# A nanobody against an Anaerolineae response regulator

The starting design is a 125-residue nanobody set against a helical face of its target, a response regulator transcription factor from an Anaerolineae bacterium (possibly just one domain). All structures and binding changes here are computational predictions, not observations.

Target: MTNSPVIRVMIVDDHPQVRRGLGVFLELWDDFLFVGEADNGEKAVALVEELQPHVILMDLVMPVMDGVTATRIIRHNYPNVQIVVLTSTIDIEVIQEALDAGAKTYMLKNVTIDTMAKTIRSAASD

Starting nanobody: QVQLQESGGGTVQPGGSLKLSCSAAPESTVNIQILGWFRQAPGQEREFVAGILVEDGQAYYADSVKGRFTISRDNAMNAVYLQMNSVKAEDTAVYYCAAISITRRGDSKNKTIYWGQGTQVTVSS

Folding the sequences together gives this model.
Amino acid sequence: MTNSPVIRVMIVDDHPQVRRGLGVFLELWDDFLFVGEADNGEKAVALVEELQPHVILMDLVMPVMDGVTATRIIRHNYPNVQIVVLTSTIDIEVIQEALDAGAKTYMLKNVTIDTMAKTIRSAASD
Amino acid sequence: QVQLQESGGGTVQPGGSLKLSCSAAPESTVNIQILGWFRQAPGQEREFVAGILVEDGQAYYADSVKGRFTISRDNAMNAVYLQMNSVKAEDTAVYYCAAISITRRGDSKNKTIYWGQGTQVTVSS
């Protein structure tokens, strides 16, 4: 039970330690709720209605459906859901494609938890 | 139900190193997901320093310590460590070991933090 607004976070990444580890760790802060995960874009699209995320952390390179495609579909169908790209390296062309598809911003997987939390909070408030 | 014991605090010069240890009692079978370190300087709120996931050992750091401090865990010894390198005056604080249990019921979560007693670290020339 929470006494303050919480940000519902979904994590989409084909690497299970990224998904589960970050999701559990974010819940250390009271304003985050890790509502679900997917290991590709197709599963992410299918789960949005059920999970009702405010922010999706979206990896770009995944099997079946990549993050740019998933971002485009989710933003078209669920314009209130914000997407933050979560990437291992800066590939400016792919990141720009995701931003053009409607992602709010991006961050590297290796930033501090403070930076991740700040980025997620900023995305949810806009 | 989780009892934590810190050690290793003391006085260290700026730029120096110190290693903090935290051990849990042998009956620590509680559903603990995160072991970590927090700190509190006089007149300030307790702040997160570093944490490690019990399941897979993934570590996370606050901005203020990334690159200088390293958290590690010894699963066999039921212990967690904080290696503090390149210490600065602003690292002066009481350091607390923490064990965190998070449980969910639907969209509600219940977080319990078990705190150690604290160990003083003082950075002075």
């Amino acid at each position: 039970m929470t006494n303050s607004p919480v940000i519902r976070v979904m994590i989409v990444d084909d690497h299970p330690q990224v998904r589960r580890g970050l999701g559990v760790f974010l819940e250390l802060w009271d304003d985050f709720l890790f509502v679900g995960e997917a290991d590709n874009g197709e599963k992410a699209v299918a789960l949005v209605e059920e999970l009702q995320p405010h922010v999706i952390l979206m990896d770009l390179v995944m099997p079946v459906m990549d993050g740019v495609t998933a971002t485009r579909i989710i933003r078209h169908n669920y314009p209130n859901v914000q997407i933050v790209v979560l990437t291992s390296t800066i590939d400016i062309e792919v990141i720009q494609e995701a931003l053009d598809a409607g992602a709010k911003t991006y961050m590297l997987k290796n930033v501090t938890i403070d930076t991740m939390a700040k980025t997620i909070r900023s995305a949810a408030s806009d | 139900q989780v009892q934590l014991q810190e050690s290793g605090g003391g006085t260290v010069q700026p730029g120096g190193s110190l290693k903090l240890s935290c051990s849990a009692a042998p009956e620590s079978t509680v559903n603990i997901q995160i072991l970590g370190w927090f700190r509190q300087a006089p007149g300030q709120e307790r702040e997160f320093v570093a944490g490690i996931l019990v399941e897979d050992g993934q570590a996370y750091y606050a901005d203020s310590v990334k690159g200088r401090f390293t958290i590690s865990r010894d699963n066999a010894m039921n212990a967690v460590y904080l290696q503090m390198n390149s210490v600065k005056a602003e690292d002066t604080a009481v350091y607390y070991c923490a064990a965190i249990s998070i449980t969910r019921r639907g969209d509600s979560k219940n977080k319990t933090i078990y705190w150690g007693q604290g160990t003083q670290v003082t950075v002075s020339s």

Numbering runs sequentially along each chain, without an antibody scheme. The binder's CDR1, CDR2 and framework cover target residues Val24, Phe25 and Leu28. CDR3 lies around the target's Glu27 and Phe34, while binder residues Tyr61, Asp63 and Lys66 hydrogen-bond to the target's Asn110–Thr115 stretch.

All substitutions are in the binder. Each design is made from and compared with the parent, the best design so far, and only an improvement is carried forward.

## The CDR loops and the target's helix

What happens to binding when the binder carries Ser101→Arg/Thr103→Ser? Neither original CDR3 residue has a steady target contact.

Prediction: Binding probably stays level. The new side chains make no steady contact either, which likely explains why even an added charge is tolerated.

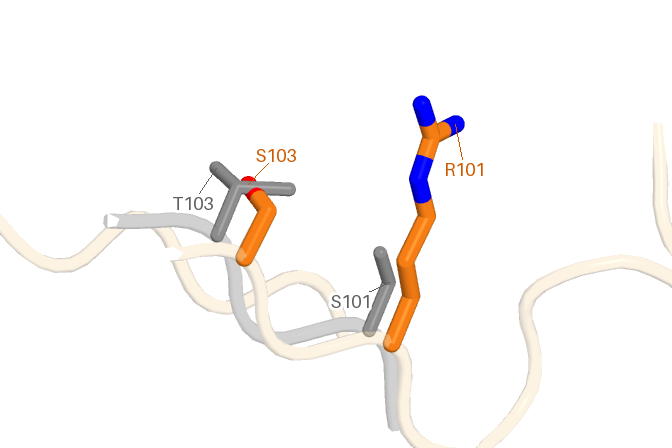
Ser101→Arg/Thr103→Ser, with old side chains gray and new ones orange; target residues, blue in these close-ups, are too distant to appear here. Dashes in these pictures mark polar contacts in a single prediction; a bond that most other predictions lack is treated as absent in the text.

Does Gln33→Trp/Ile102→Lys leave binding unchanged? Gln33 in CDR1 rests on the target's Val24, and Ile102 in CDR3 on its Glu27.

Prediction: No, expected binding falls sharply, and no reliable complex emerges. Tryptophan may be too bulky, or lysine may replace isoleucine's packing poorly despite the nearby acid.

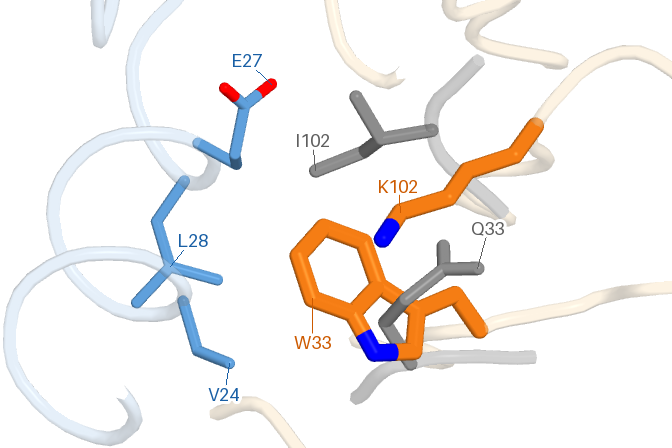
Gln33→Trp/Ile102→Lys beside target Val24, Glu27 and Leu28.

True or false: Gly51→Asp/Tyr60→Pro weakens the binder. In CDR2, Gly51 grazes the target's Phe25, while Tyr60 packs against Leu22, Phe25 and Ile113 and hydrogen-bonds to the Leu22 backbone.

Prediction: True, it is modelled as far weaker, with no dependable pose. Proline removes a well-connected ring and aspartate brings charge to a nonpolar patch, so either could be responsible.

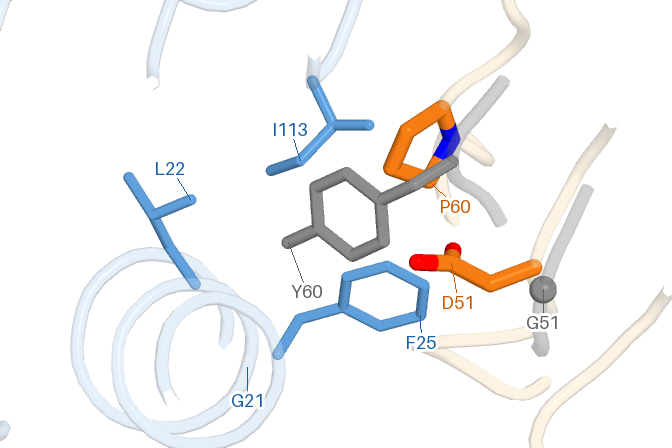
Gly51→Asp/Tyr60→Pro overlaid on the parent's pose, near target Leu22, Phe25 and Ile113.

Compared with the parent, does Ile34→Leu/Ser101→Arg improve binding? Ile34 in CDR1 sits against the target's Phe25, and Ser101 has no steady partner.

Prediction: No, computed binding declines. Leu34 touches both Val24 and Phe25, but the binder's Phe48 loses contact with target Trp29. Arg101 still has no partner and was tolerated earlier, so leucine's different branching is the likelier cause.

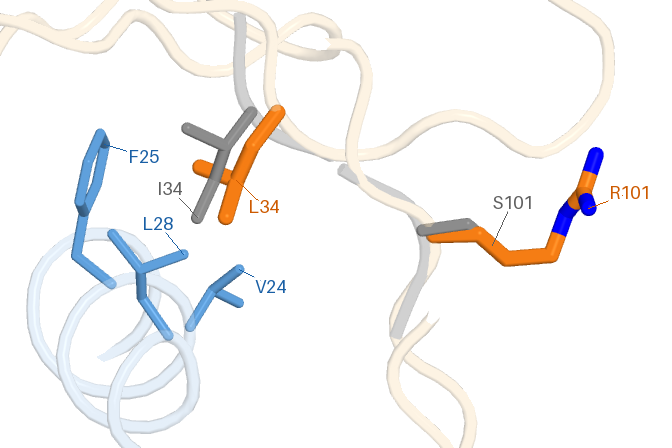
Ile34→Leu/Ser101→Arg with target Val24, Phe25 and Leu28.

Does Ile102→Arg/Ser108→Pro cost any binding? In CDR3, Ile102 leans on the target's Glu27, and Ser108 makes no lasting contact.

Prediction: Yes, a large loss is expected, and the binder's placement becomes uncertain. Again a positive side chain at 102 accompanies a loss, though proline could also distort the loop.

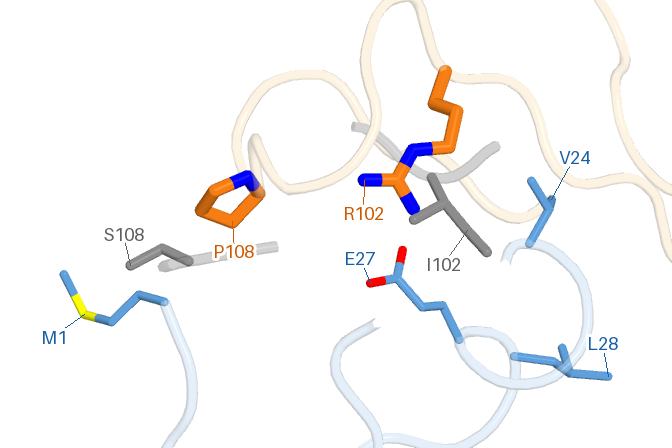
Ile102→Arg/Ser108→Pro overlaid on the parent's pose, near target Val24, Glu27 and Leu28.

## CDR2 and its neighbours

How does Asp56→Asn/Tyr60→Phe alter recognition? Asp56 touches the target's Gln17, and Tyr60 combines ring packing with its hydrogen bond to Leu22.

Prediction: Modelled recognition worsens. Phe60 keeps the packing and adds Gly21, but lacks the hydroxyl for the hydrogen bond. Asn56 only brushes Gln17, and the binder's Phe48 slips off Trp29. The missing hydroxyl is a plausible cause.

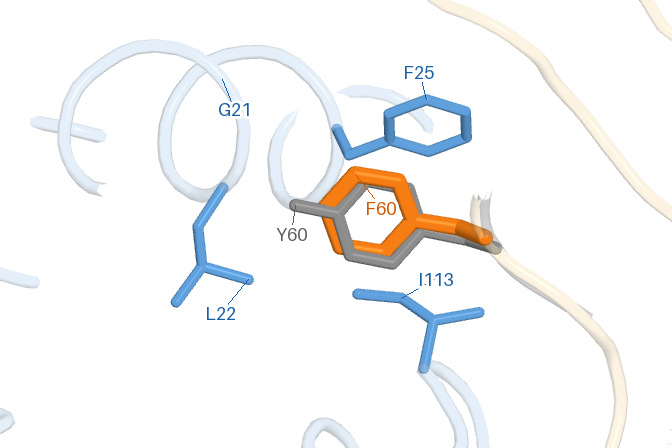
Tyr60→Phe among target Gly21, Leu22, Phe25 and Ile113.

What happens to binding with Ile52→Ala/Asp56→Asn? Ile52 in CDR2 hardly reaches the target's Phe25, and Asp56 rests on Gln17.

Prediction: Binding probably holds steady. Both new residues touch those partners only faintly, while the binder's Ile34 picks up Val24 and its Tyr60 picks up Gly21. Tolerance of Asn56 here points to Phe60 as the source of the previous decline.

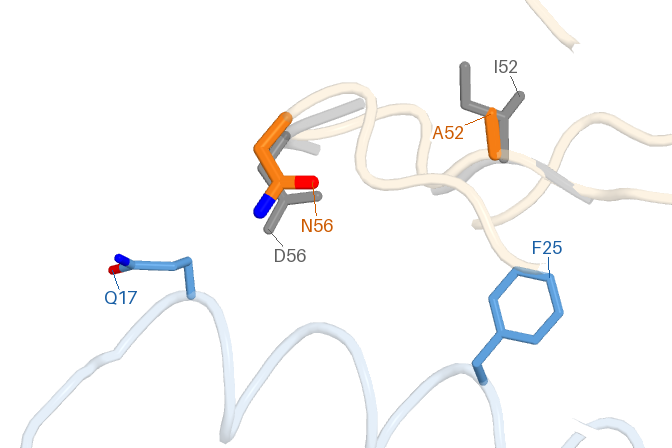
Ile52→Ala/Asp56→Asn with target Gln17 and Phe25.

Does Asp56→Leu/Arg104→Asn leave binding unchanged? Asp56 contacts the target's Gln17. Arg104 in CDR3 forms a salt bridge with Glu27, packs against Leu33 and hydrogen-bonds to the Phe34 backbone.

Prediction: No, computed binding goes up, and this design becomes the parent. Leu56 lies against Arg20. Asn104 keeps the Phe34 bond and both packs against and hydrogen-bonds to Glu27. The salt bridges from binder positions 104 and 55 (to Arg20) disappear, as does binder Asp107's contact with Leu33. Close packing and neutral hydrogen bonds may be worth more here than those charge pairs, though neither substitution can be credited alone.

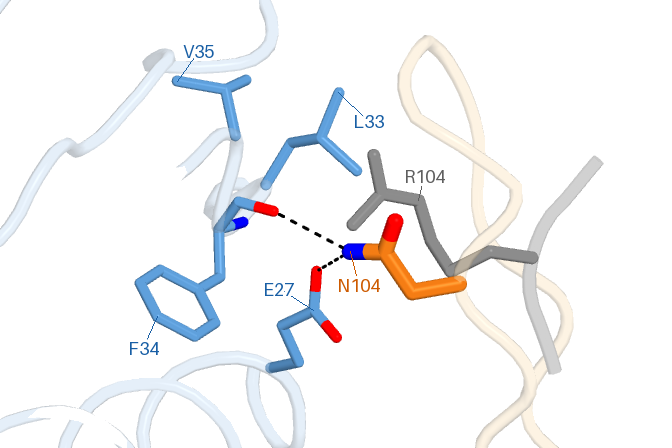
Arg104→Asn beside target Glu27, Leu33 and Phe34.

## Around the target's Val24 and Phe25

True or false: Gln33→Trp/Gly51→Phe weakens the binder. Gln33 contacts the target's Val24, and Gly51 lies just within reach of Phe25.

Prediction: True, expected binding is much weaker, and no trustworthy pose is found. Two large rings may overcrowd this surface. Trp33 has now appeared in two steep declines, though never alone.

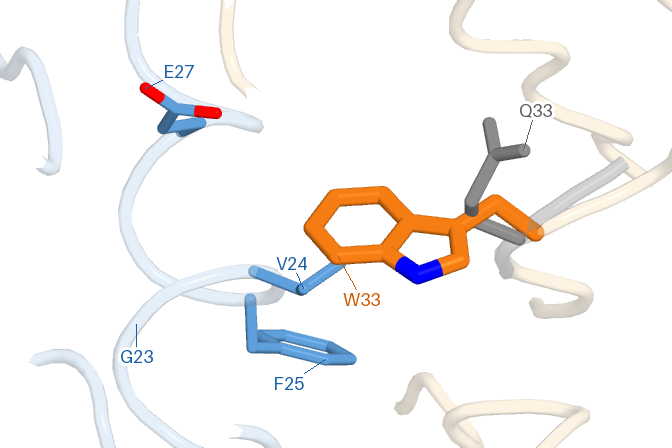
Gln33→Trp overlaid on the parent's pose, near target Val24, Phe25 and Glu27.

Does the Ile34→Glu/Leu53→Ser version bind better than the parent? Ile34 meets the target's Phe25, and Leu53 in CDR2 covers Gly21, Val24 and Phe25.

Prediction: No, modelled binding drops steeply, with no settled placement. A charged residue and a small polar one probably strip the nonpolar cover from Phe25.

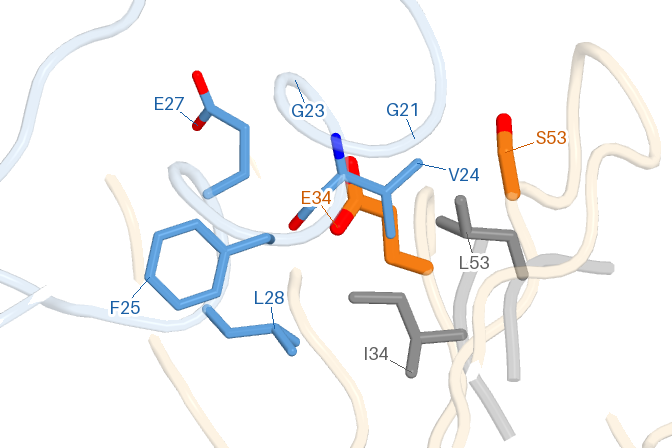
Ile34→Glu/Leu53→Ser near target Gly21, Val24 and Phe25.

## The flanks of the interface

Does Asn104→Arg/Gly106→Arg cost any binding? Asn104 hydrogen-bonds to the target's Glu27 and Phe34, while Gly106 in CDR3 skims Leu33 and Val35.

Prediction: Yes, computed binding is reduced. Arg104 keeps only the Phe34 backbone bond and does not recover its original salt bridge. Arg106 finds no steady partner, and the binder's Lys109 loses a contact with Leu33. The shorter asparagine seems better placed to engage Glu27.

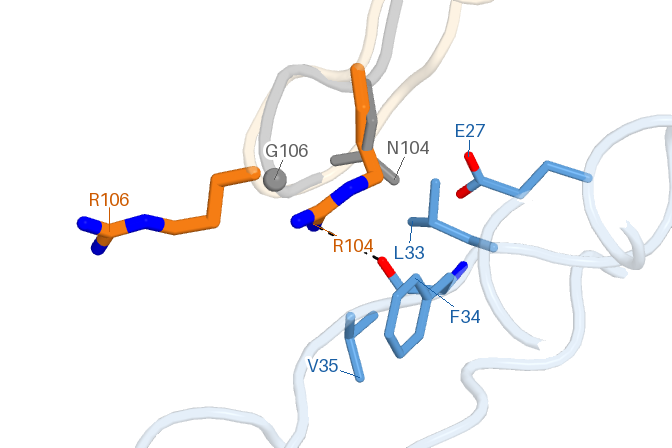
Asn104→Arg/Gly106→Arg with target Glu27, Leu33, Phe34 and Val35.

How does Leu56→Asn/Tyr60→Phe alter recognition? Leu56 lies against the target's Arg20, and Tyr60 still has its ring packing and its bond to Leu22.

Prediction: Modelled recognition worsens greatly. Asn56 leaves Arg20 and barely reaches Gln17, while Phe60 keeps the packing but loses the hydrogen bond. The same two residues cost less against the starting design, which suggests that Leu56 contributes something Asp56 did not.

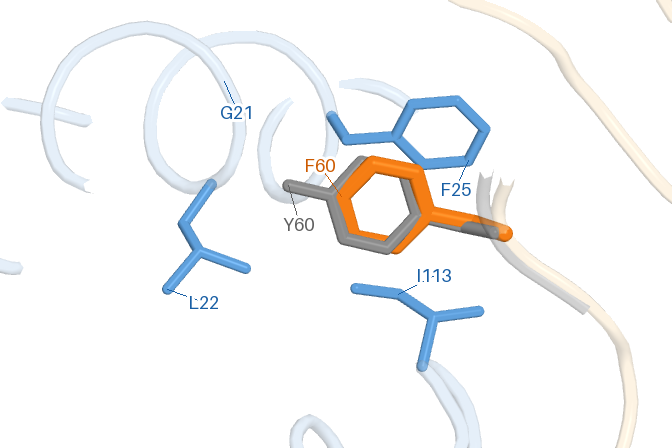
Tyr60→Phe with target Gly21, Leu22, Phe25 and Ile113.

What happens to binding with Leu56→Tyr/Ser108→Phe? Leu56 packs against the target's Arg20, and Ser108 lightly touches Leu33.

Prediction: Binding probably improves, and this design takes over as parent. Tyr56 spreads across Gln17, Arg20 and Gly21, whereas Phe108 remains marginal, so the broad ring at 56 is the likelier contributor. The binder's Lys109 leaves Leu33, and its Tyr60 gains Met116 but loses the Leu22 hydrogen bond. That bond therefore seems dispensable here and may not fully explain the declines with Phe60.

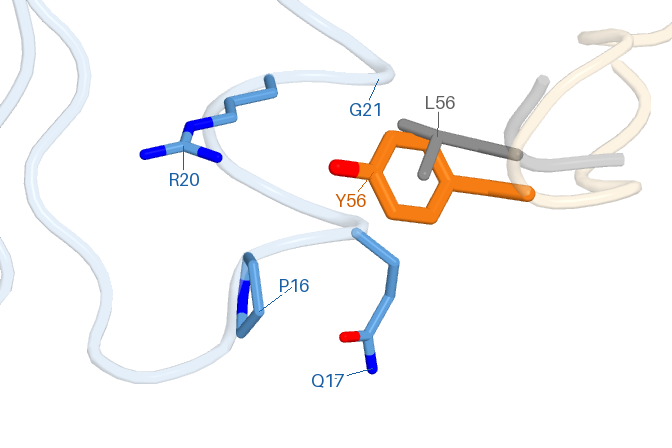
Leu56→Tyr against target Gln17, Arg20 and Gly21.

## The central patch and CDR3

Does Leu53→Phe/Ile100→Ser leave binding unchanged? Leu53 sits over the target's Gly21, Val24 and Phe25, and Ile100 in CDR3 contacts Leu28.

Prediction: No, expected binding goes far down, without a credible pose. Phenylalanine may not fit leucine's space, and serine offers little nonpolar surface to Leu28.

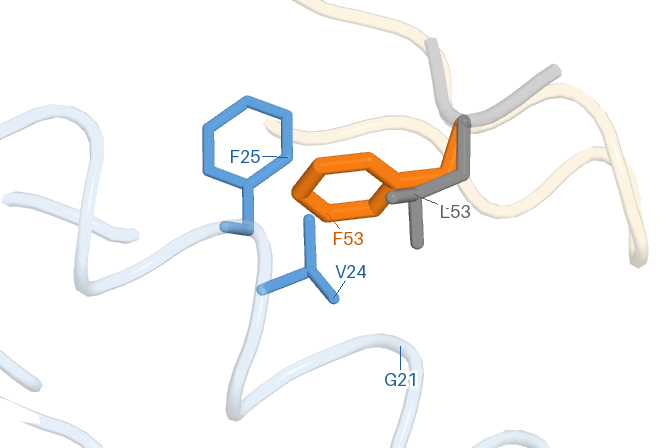
Leu53→Phe overlaid on the parent's pose, beside target Gly21, Val24 and Phe25.

True or false: Gly106→Arg/Phe108→Ser weakens the binder. Both original residues just graze the target's Leu33, and Gly106 also grazes Val35.

Prediction: False; computed binding barely shifts, so the parent stays. Arg106 now packs against Val35 and Leu51 and forms a salt bridge with Glu50, and the binder's Lys109 regains Leu33. Ser108 remains marginal. Unless the substitutions offset each other, this suggests that the earlier gain came from Tyr56, and the earlier double-arginine loss from Arg104.

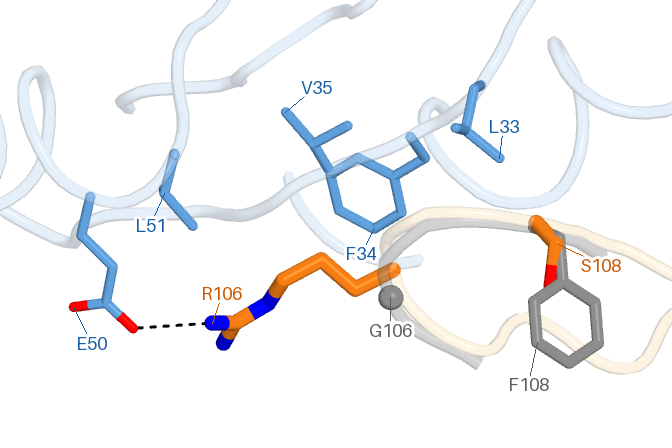
Gly106→Arg/Phe108→Ser near target Leu33, Val35, Glu50 and Leu51.

Compared with the parent, does Leu53→Phe/Ile102→Met improve binding? Leu53 covers the target's Gly21, Val24 and Phe25, and Ile102 rests on Glu27.

Prediction: No, modelled binding declines severely, and the pose is unreliable. Phe53 recurs with a different companion, supporting the idea of crowding. However, every design that replaces Ile102 also fares badly, so the cause remains open.

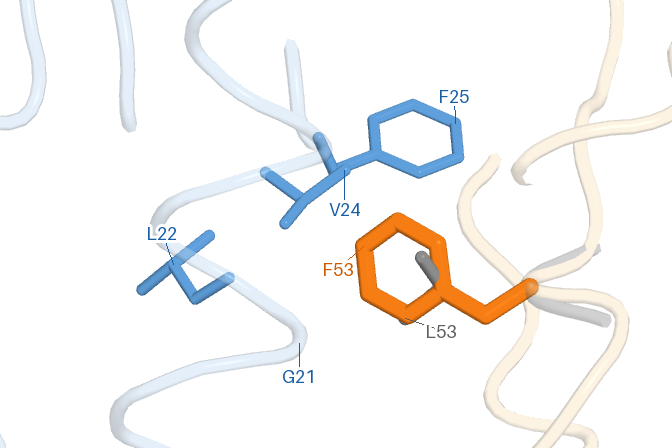
Leu53→Phe overlaid on the parent's pose, near target Gly21, Leu22, Val24 and Phe25.

Does Ile100→Tyr/Asn104→Leu cost any binding? Ile100 packs against the target's Leu28, and Asn104 hydrogen-bonds to Glu27 and the Phe34 backbone.

Prediction: Yes, the expected loss is large. Tyr100 still meets Leu28, and Leu104 touches Val24, Glu27 and Phe34 but makes neither hydrogen bond. The binder's Ile34 gains Val24 and its Lys109 pairs with Glu27, yet its Gln33, Phe38 and Phe48 lose Val24, Leu28 and Trp29 respectively. Lost hydrogen bonds and disturbed central packing may both contribute.

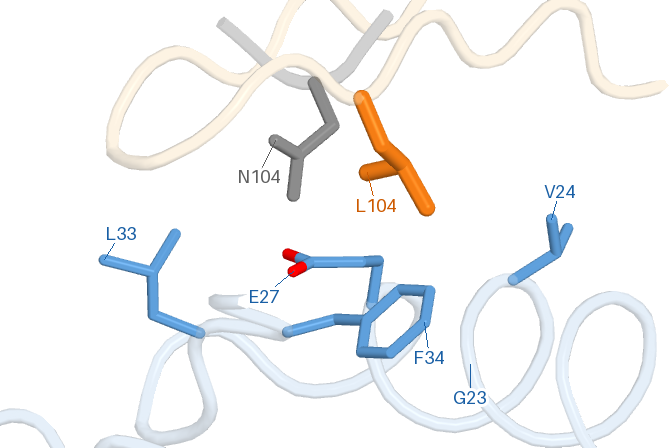
Asn104→Leu among target Val24, Glu27, Leu33 and Phe34.

## What this target wants from a binder

The best design carries Asp56→Tyr/Arg104→Asn/Ser108→Phe. It is predicted to bind better than the start, with a confidently modelled interface.

Final nanobody: QVQLQESGGGTVQPGGSLKLSCSAAPESTVNIQILGWFRQAPGQEREFVAGILVEYGQAYYADSVKGRFTISRDNAMNAVYLQMNSVKAEDTAVYYCAAISITNRGDFKNKTIYWGQGTQVTVSS

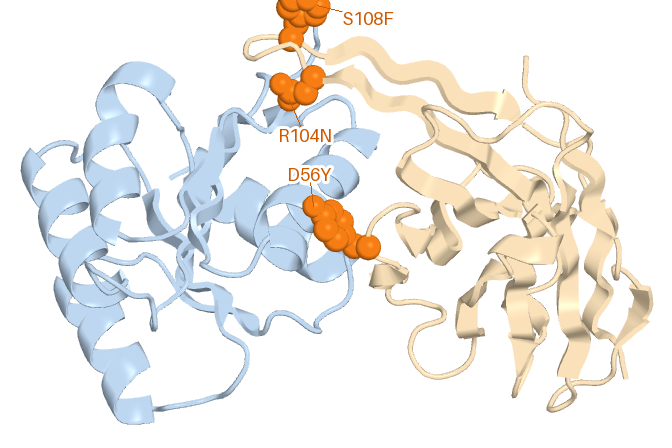
The final complex, with the target pale blue, the binder pale orange and side chains that differ from the start as orange spheres.

The predictions favor keeping the nonpolar cover over the target's Val24, Phe25 and Leu28: binder Ile34, Leu53, Ile100 and Tyr60, supported by framework Phe38 and Phe48. They also favor retaining Gln33 and Ile102 beside it, and glycine at 51. On the flanks, they favor a broad side chain such as tyrosine at 56, over target Gln17, Arg20 and Gly21, and a short polar one such as asparagine at 104, bonding to Glu27 and the Phe34 backbone.

The binder's Tyr61, Asp63, Lys66, Asp107, Lys109 and Lys111 keep their polar contacts from start to finish, but are never varied. Binder positions 52, 101, 103, 106 and 108 appear more forgiving, with proline at 108 a possible exception.

Because substitutions come in pairs, individual preferences remain inferences. The predictions argue against large rings at 33, 51, 53 or 100, against charged or small polar residues in the nonpolar centre, and against replacing Tyr60. They also give no reason to add a positive charge simply because the target has an acid nearby.